# Shaping a minibinder for a GCN5-related N-acetyltransferase

The binder covers a surface of a Hyphomicrobiales GCN5-related N-acetyltransferase where the N-terminal stretch, the end of a helix and neighboring loops present a mix of nonpolar and charged side chains. Nothing here was assayed: all structures and effects on binding are a model's predictions.

Target sequence: MKPLVEPFGDDTITLRLVEERDLETILNWRNRDESRVWFKTPDRLTFDSHRRWHERYLTSNDDFFFLIEAEGMPVGQCAIYNIERVAGSAEIGRFLAAPGKSGHGYITRSCEALVRFGIGTLNLSYLYLEVMSQNDRAIGIYKRCGFVEESRSDGLIRMGLRRDRL

Starting binder, 73 residues: DIRLIEQKLVMLALLLEDIAKAMAKYADMIATGGGKGTLKQKEEKYRKLEAQYKRVMKMYNEYMKMLEKAKAQ

Predicted complex (target, then binder):
Amino acid sequence: MKPLVEPFGDDTITLRLVEERDLETILNWRNRDESRVWFKTPDRLTFDSHRRWHERYLTSNDDFFFLIEAEGMPVGQCAIYNIERVAGSAEIGRFLAAPGKSGHGYITRSCEALVRFGIGTLNLSYLYLEVMSQNDRAIGIYKRCGFVEESRSDGLIRMGLRRDRL
Amino acid sequence: DIRLIEQKLVMLALLLEDIAKAMAKYADMIATGGGKGTLKQKEEKYRKLEAQYKRVMKMYNEYMKMLEKAKAQ
Repeated sequence: MKPLVEPFGDDTITLRLVEERDLETILNWRNRDESRVWFKTPDRLTFDSHRRWHERYLTSNDDFFFLIEAEGMPVGQCAIYNIERVAGSAEIGRFLAAPGKSGHGYITRSCEALVRFGIGTLNLSYLYLEVMSQNDRAIGIYKRCGFVEESRSDGLIRMGLRRDRL
Repeated sequence: DIRLIEQKLVMLALLLEDIAKAMAKYADMIATGGGKGTLKQKEEKYRKLEAQYKRVMKMYNEYMKMLEKAKAQ
């Protein structure tokens, strides 16, 4: 059973675990954002694929998917996943602003909050992500959050953040 | 806040479980000679897991004391 996570964030945004009531909203956001890149795949993932993902998600304690809220309204999503507790590492990603909510700093704030959650609440020492090399805006956001480029391959940049060990 | 302490305890318990599973895996590999690496490498990994378990257990016990104090008011 997935452990409960108390909502967390800053003075502007709150991250809370996605619930069944949010699935339609998240699906709609993903369908819009993925139109350019993933329309080449069959779009049969609506009902069955979404349910299968959610059912696996509910049984996992290594994958946390969050809804980002501002002023009580959904403004985006993010996740921490591929959690390796013994090694102390995890991947963050799946950042997406709701339609019309880009450029308000919500993704930056959520990234900062997610870093604090991973290091503090989950006791992790290394967080990483992948970002397209052309995505200068996202790269800038991640750098401000403490991530540094570690490698690049095939148009993707891997960035990492290590808990301060000095 | 009681809820935040309880959340931390849950996350530490999950970490303790994963360490214990890894220790059991290495104990089995040591006993059977299976898996990757030399016996010395497996024993060193096991000792590191033991040290980690002790550190995390100490932290867990500290949060348990905090929870007891928070509930006793």

Binder helix 1 supplies most of the starting interface. Each design changes the parent, the best binder so far.

## 1. L14N

What happens when asparagine replaces this helix 1 leucine?

Result: Predicted affinity is much lower. Binder L14 rests against target N61 and R85, while the variant cannot be placed reliably. A shorter, polar side chain probably sacrifices that packing.

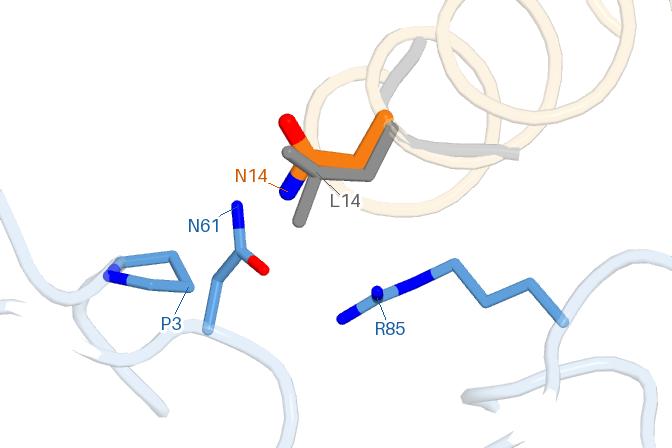
L14N overlaid on the parent's pose near target P3, N61 and R85, with the old side chain gray, the new orange and target residues blue. In every panel, a dashed line is a polar contact in that particular model; only those that persist from model to model count as bonds in the text.

## 2. L12Q/D18Y/L49Y

How do a glutamine and two tyrosines fare?

Result: The design is predicted to bind far more weakly, with no dependable pose. Binder L12 and L49 only graze the target, but D18 forms a salt bridge with target R85. Losing that charge is a plausible cause, though not isolated.

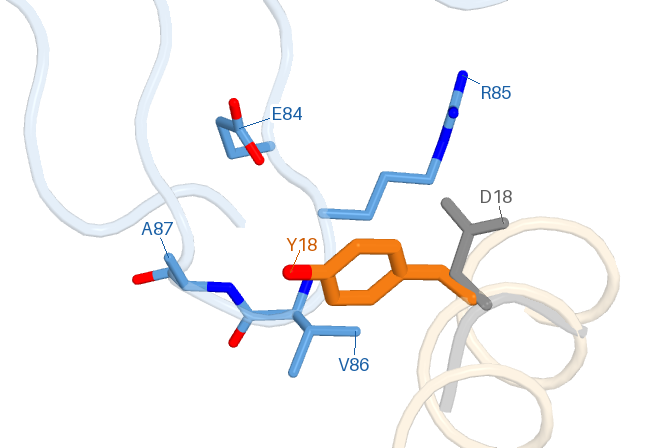
D18Y overlaid on the parent's pose near target R85 and V86.

## 3. R3Q/Q7K/M11V

What follows from these changes along helix 1?

Result: Predicted affinity is far lower, and placement is uncertain. In the parent, R3 pairs with target E6, Q7 hydrogen-bonds to that residue's backbone, and M11 lies against target P3, T121 and L122. Disturbing any of these could be responsible.

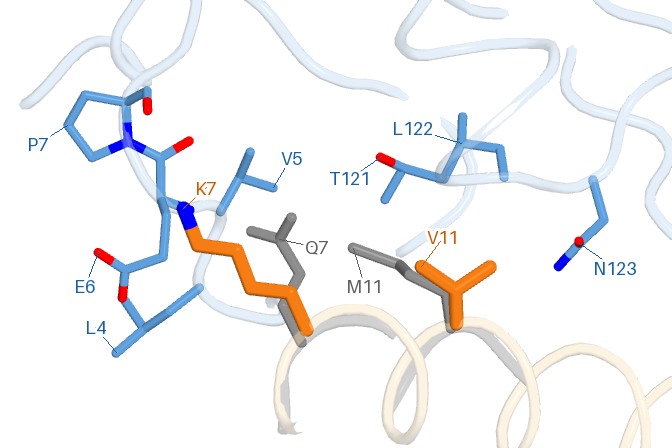
Q7K/M11V overlaid on the parent's pose near target E6, T121 and L122.

## 4. M11F

Does an aromatic ring suit position 11?

Result: Predicted affinity is higher, and this becomes the parent. F11 keeps methionine's contacts with target P3, T121 and L122 and adds V5 and F64, suggesting that it fills this largely nonpolar patch better. Binder V10 also meets target P3, while binder Q7 loses its packing against target V5.

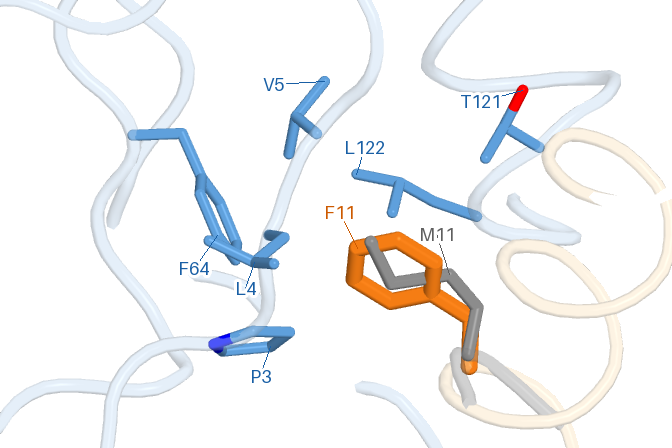
M11F among target P3, V5, F64, T121 and L122.

## 5. Q7E/M59Q

What about an acid in helix 1 and an amide in helix 2?

Result: Much weaker binding is predicted, without a trustworthy pose. Binder Q7 hydrogen-bonds to the backbone of target E6, whereas binder M59 only brushes target N123. Glutamate lacks glutamine's hydrogen-bond donor and may be repelled by E6, making Q7E the likelier cause.

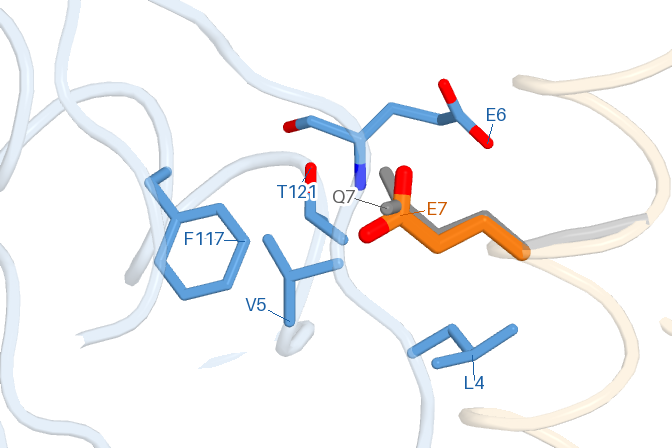
Q7E overlaid on the parent's pose near target E6 and T121.

## 6. Q52F/M59E

How does the binder respond to a ring and an acid in helix 2?

Result: It is predicted to bind more tightly, and both changes carry forward. Position 52 trades a hydrogen bond to the backbone of target V86 for packing against target R165, and binder E59 settles against target L166. Either new contact could contribute.

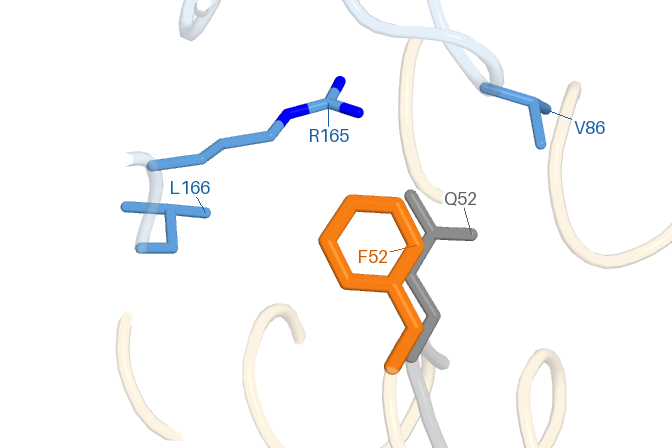
Q52F with target V86, R165 and L166.

## 7. I19K/E59L

What if helix 1 gains a charge and helix 2 loses one?

Result: Predicted affinity falls sharply, leaving the pose unresolved. Binder I19 skims target V86, and binder E59 lies against target L166. Lysine might be repelled by nearby target R85, but its effect cannot be separated from the leucine's.

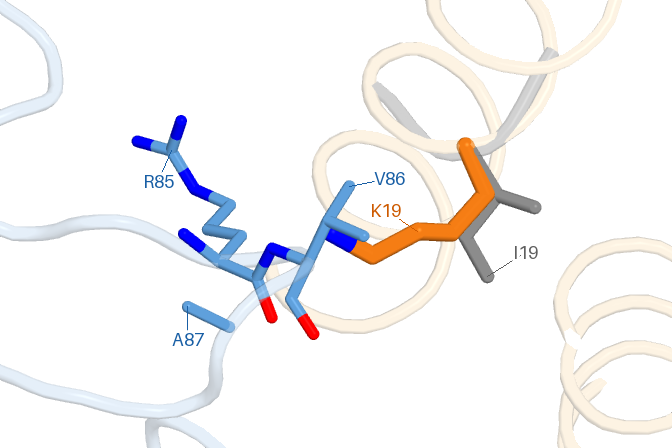
I19K overlaid on the parent's pose near target R85 and V86.

## 8. V56T/E59Q

Do neutral, polar replacements in helix 2 matter?

Result: Predicted affinity is about the same, so the parent stays. T56 loses valine's faint contact with target L166, and Q59 only grazes target N123 and L166. Packing against L166 therefore seems to count for little.

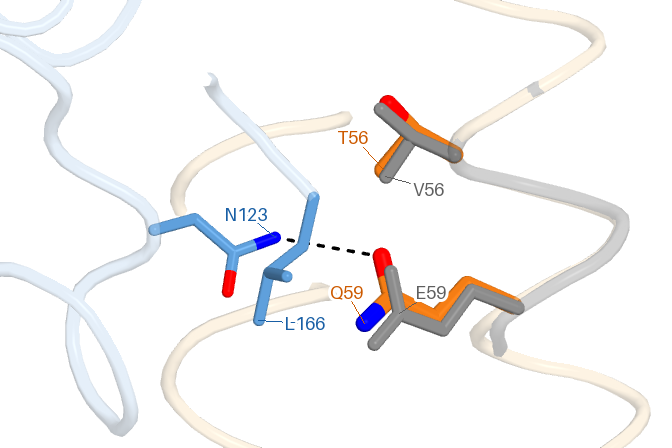
V56T/E59Q with target N123 and L166.

## 9. D18P

What does proline do within helix 1?

Result: The design is predicted to bind much more weakly, and no reliable pose emerges. Proline cannot form the salt bridge to target R85 and tends to disrupt helices, so both charge and shape may suffer.

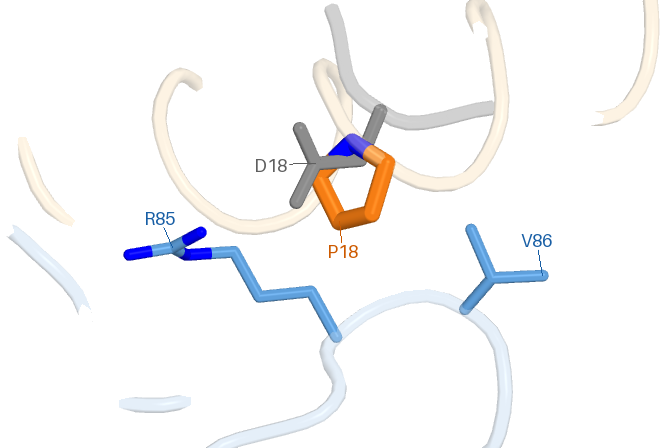
D18P overlaid on the parent's pose near target R85 and V86.

## 10. I19V/E43K/F52Q

How do a smaller side chain, a charge reversal and a return to glutamine combine?

Result: Tighter binding is predicted, making this the parent. Q52 regains its hydrogen bond to the backbone of target V86, which binder V19 barely reaches; K43 has no lasting target contact. Binder K8 now packs against target T121, and binder E59 hydrogen-bonds to target N123. No single change can take the credit.

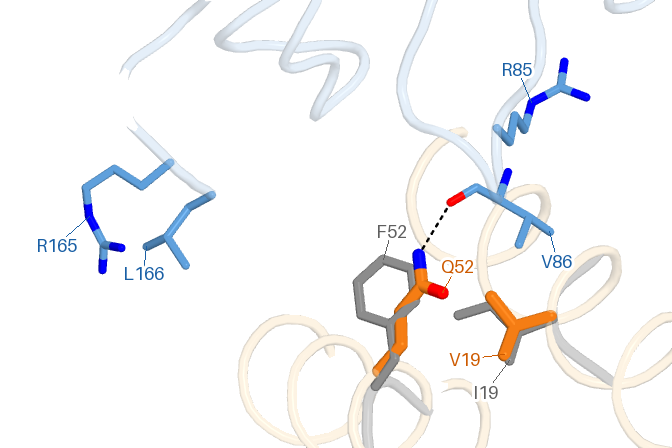
I19V/F52Q with target R85, V86, R165 and L166.

## 11. F11Y/E59Q

What comes of adding a hydroxyl at position 11 and neutralizing position 59?

Result: Predicted affinity is lower. Y11 hydrogen-bonds to the backbone of target L4 but loses target V5, and binder K8 loses its hold on target T121. Q59 keeps the bond to target N123, which points suspicion toward tyrosine.

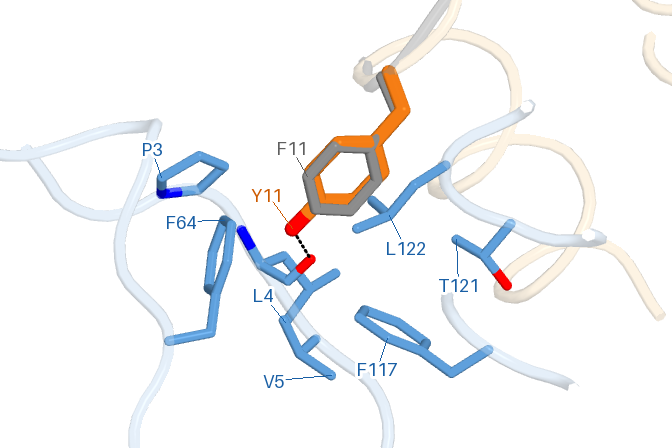
F11Y near target L4, V5, F64 and T121.

## 12. R3E/L14M

How does helix 1 take a reversed charge and a methionine?

Result: Predicted binding is far weaker. The salt bridge to target E6 gives way to neighboring negative charges, which probably repel. M14 keeps leucine's contacts and adds target P3, but binder D18 loses packing against target R85, so methionine may share the blame.

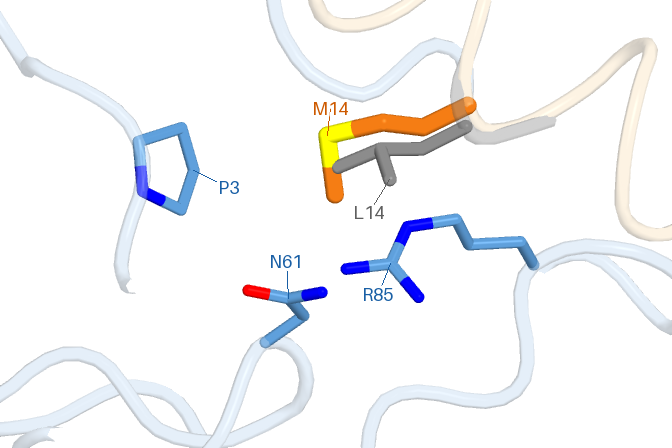
L14M with target P3, N61 and R85.

## 13. E6K/F11M/E68A

What if methionine returns while two binder glutamates are replaced?

Result: Predicted affinity is essentially unchanged, and the parent is kept. M11 retains target P3 and L122 but loses V5, F64 and T121. Binder positions 6 and 68 make no steady contact before or after. Given design 4, a loss might be expected; the contacts do not explain its absence.

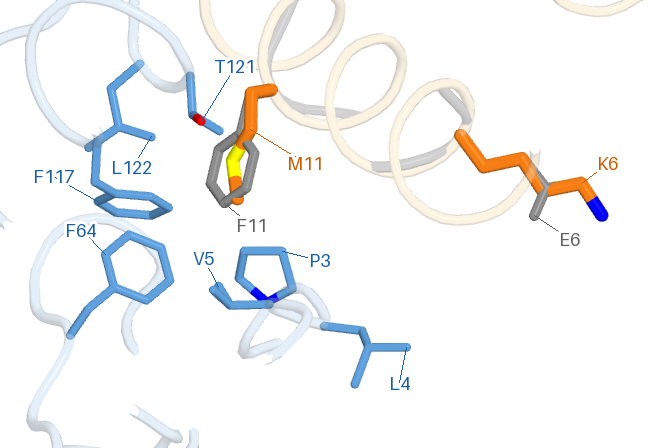
E6K/F11M with target P3, V5, F64 and L122.

## 14. R3M/L4E/L49V

What is the effect of a more negative N-terminus and a smaller residue in helix 2?

Result: The design is predicted to bind more weakly. M3 still touches target E6 but cannot form a salt bridge, and binder E4 loses leucine's contact with that glutamate. Position 49 grazes target V86 as before, so the loss probably arises around E6.

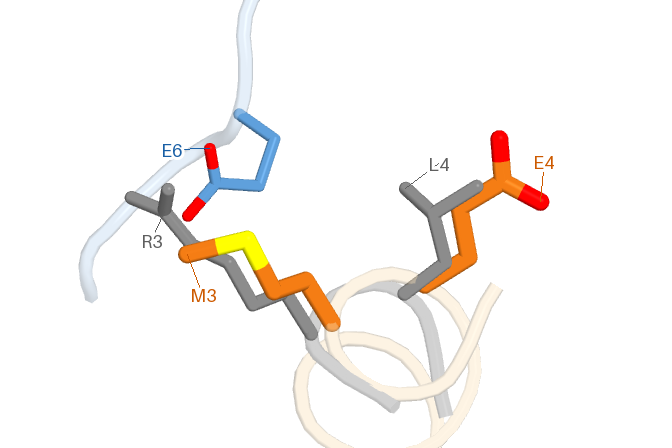
R3M/L4E beside target E6.

## 15. F11Y

How does tyrosine fare alone?

Result: Predicted affinity is lower. Y11 packs against target L4 and hydrogen-bonds to its backbone, but again loses target V5. The new bond apparently does not repay the cost of fitting a hydroxyl into a nonpolar patch.

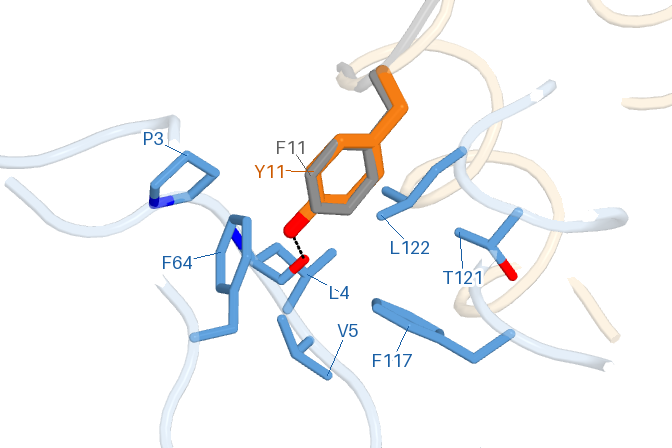
F11Y among target P3, L4, V5 and F64.

## 16. Q7H/V19T

What do histidine and threonine bring to helix 1?

Result: Predicted affinity is much lower, with no convincing placement. Binder Q7 fits against target V5 and T121 while bonding to the backbone of target E6, a geometry histidine may not match. Binder V19 is peripheral, though its change may contribute.

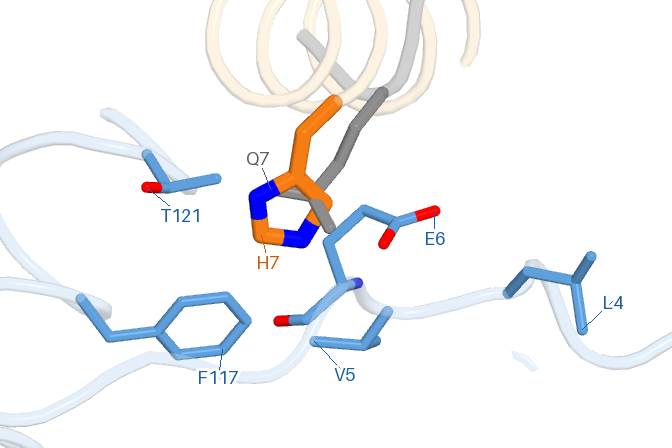
Q7H overlaid on the parent's pose near target V5, E6 and T121.

## 17. K8M

What happens when methionine replaces this helix 1 lysine?

Result: Far weaker binding is predicted, and the pose becomes uncertain. Binder K8 hydrogen-bonds to target N123 and the backbone of G120 and T121, where a helix ends. Methionine has similar reach but no amine, suggesting that these polar contacts are important.

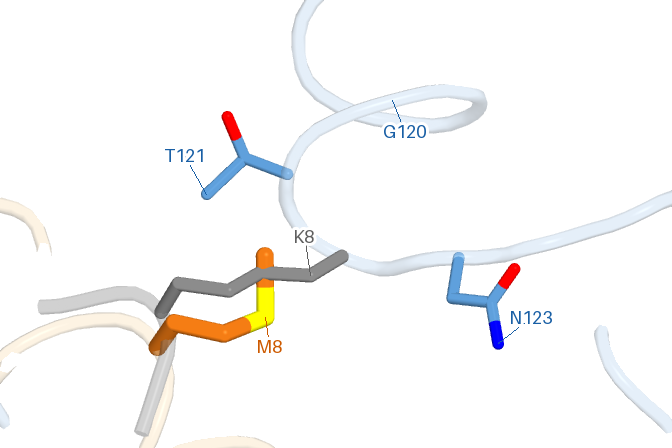
K8M overlaid on the parent's pose near target G120, T121 and N123.

## What this target wants

Design 10 is the best overall, differing from the start by M11F/I19V/E43K/M59E. Its predicted affinity is much higher than the starting binder's, and its interface is modelled with confidence.

Final sequence: DIRLIEQKLVFLALLLEDVAKAMAKYADMIATGGGKGTLKQKKEKYRKLEAQYKRVMKEYNEYMKMLEKAKAQ

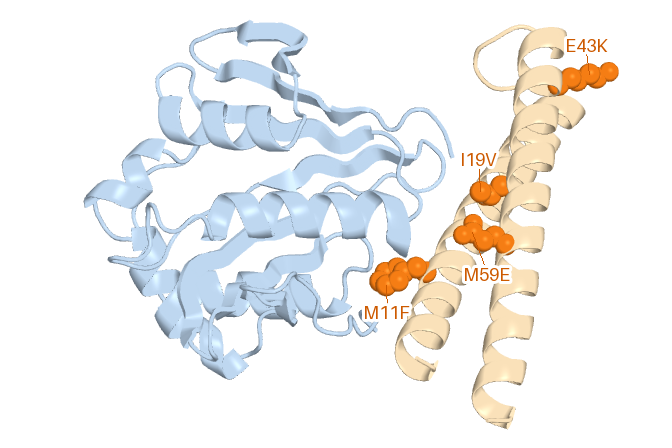
The final complex, with the target pale blue, the binder pale orange and side chains that differ from the start as orange spheres.

The predictions favor an interface carried by helix 1, with phenylalanine at 11 against target P3, V5, F64, T121 and L122, and leucine at 14 against target N61 and R85. Around these they favor lysine at 8 for the target's helix end, glutamine at 7 for the backbone of target E6, and arginine at 3 and aspartate at 18 for salt bridges to target E6 and R85, respectively. Support for positions 3 and 7 comes only from combined changes.

On helix 2, Q52 and E59 add hydrogen bonds, though these positions appear more tolerant. The predictions disfavor acids facing target E6, tyrosine at 11, asparagine at 14, proline at 18 and loss of the amine at 8.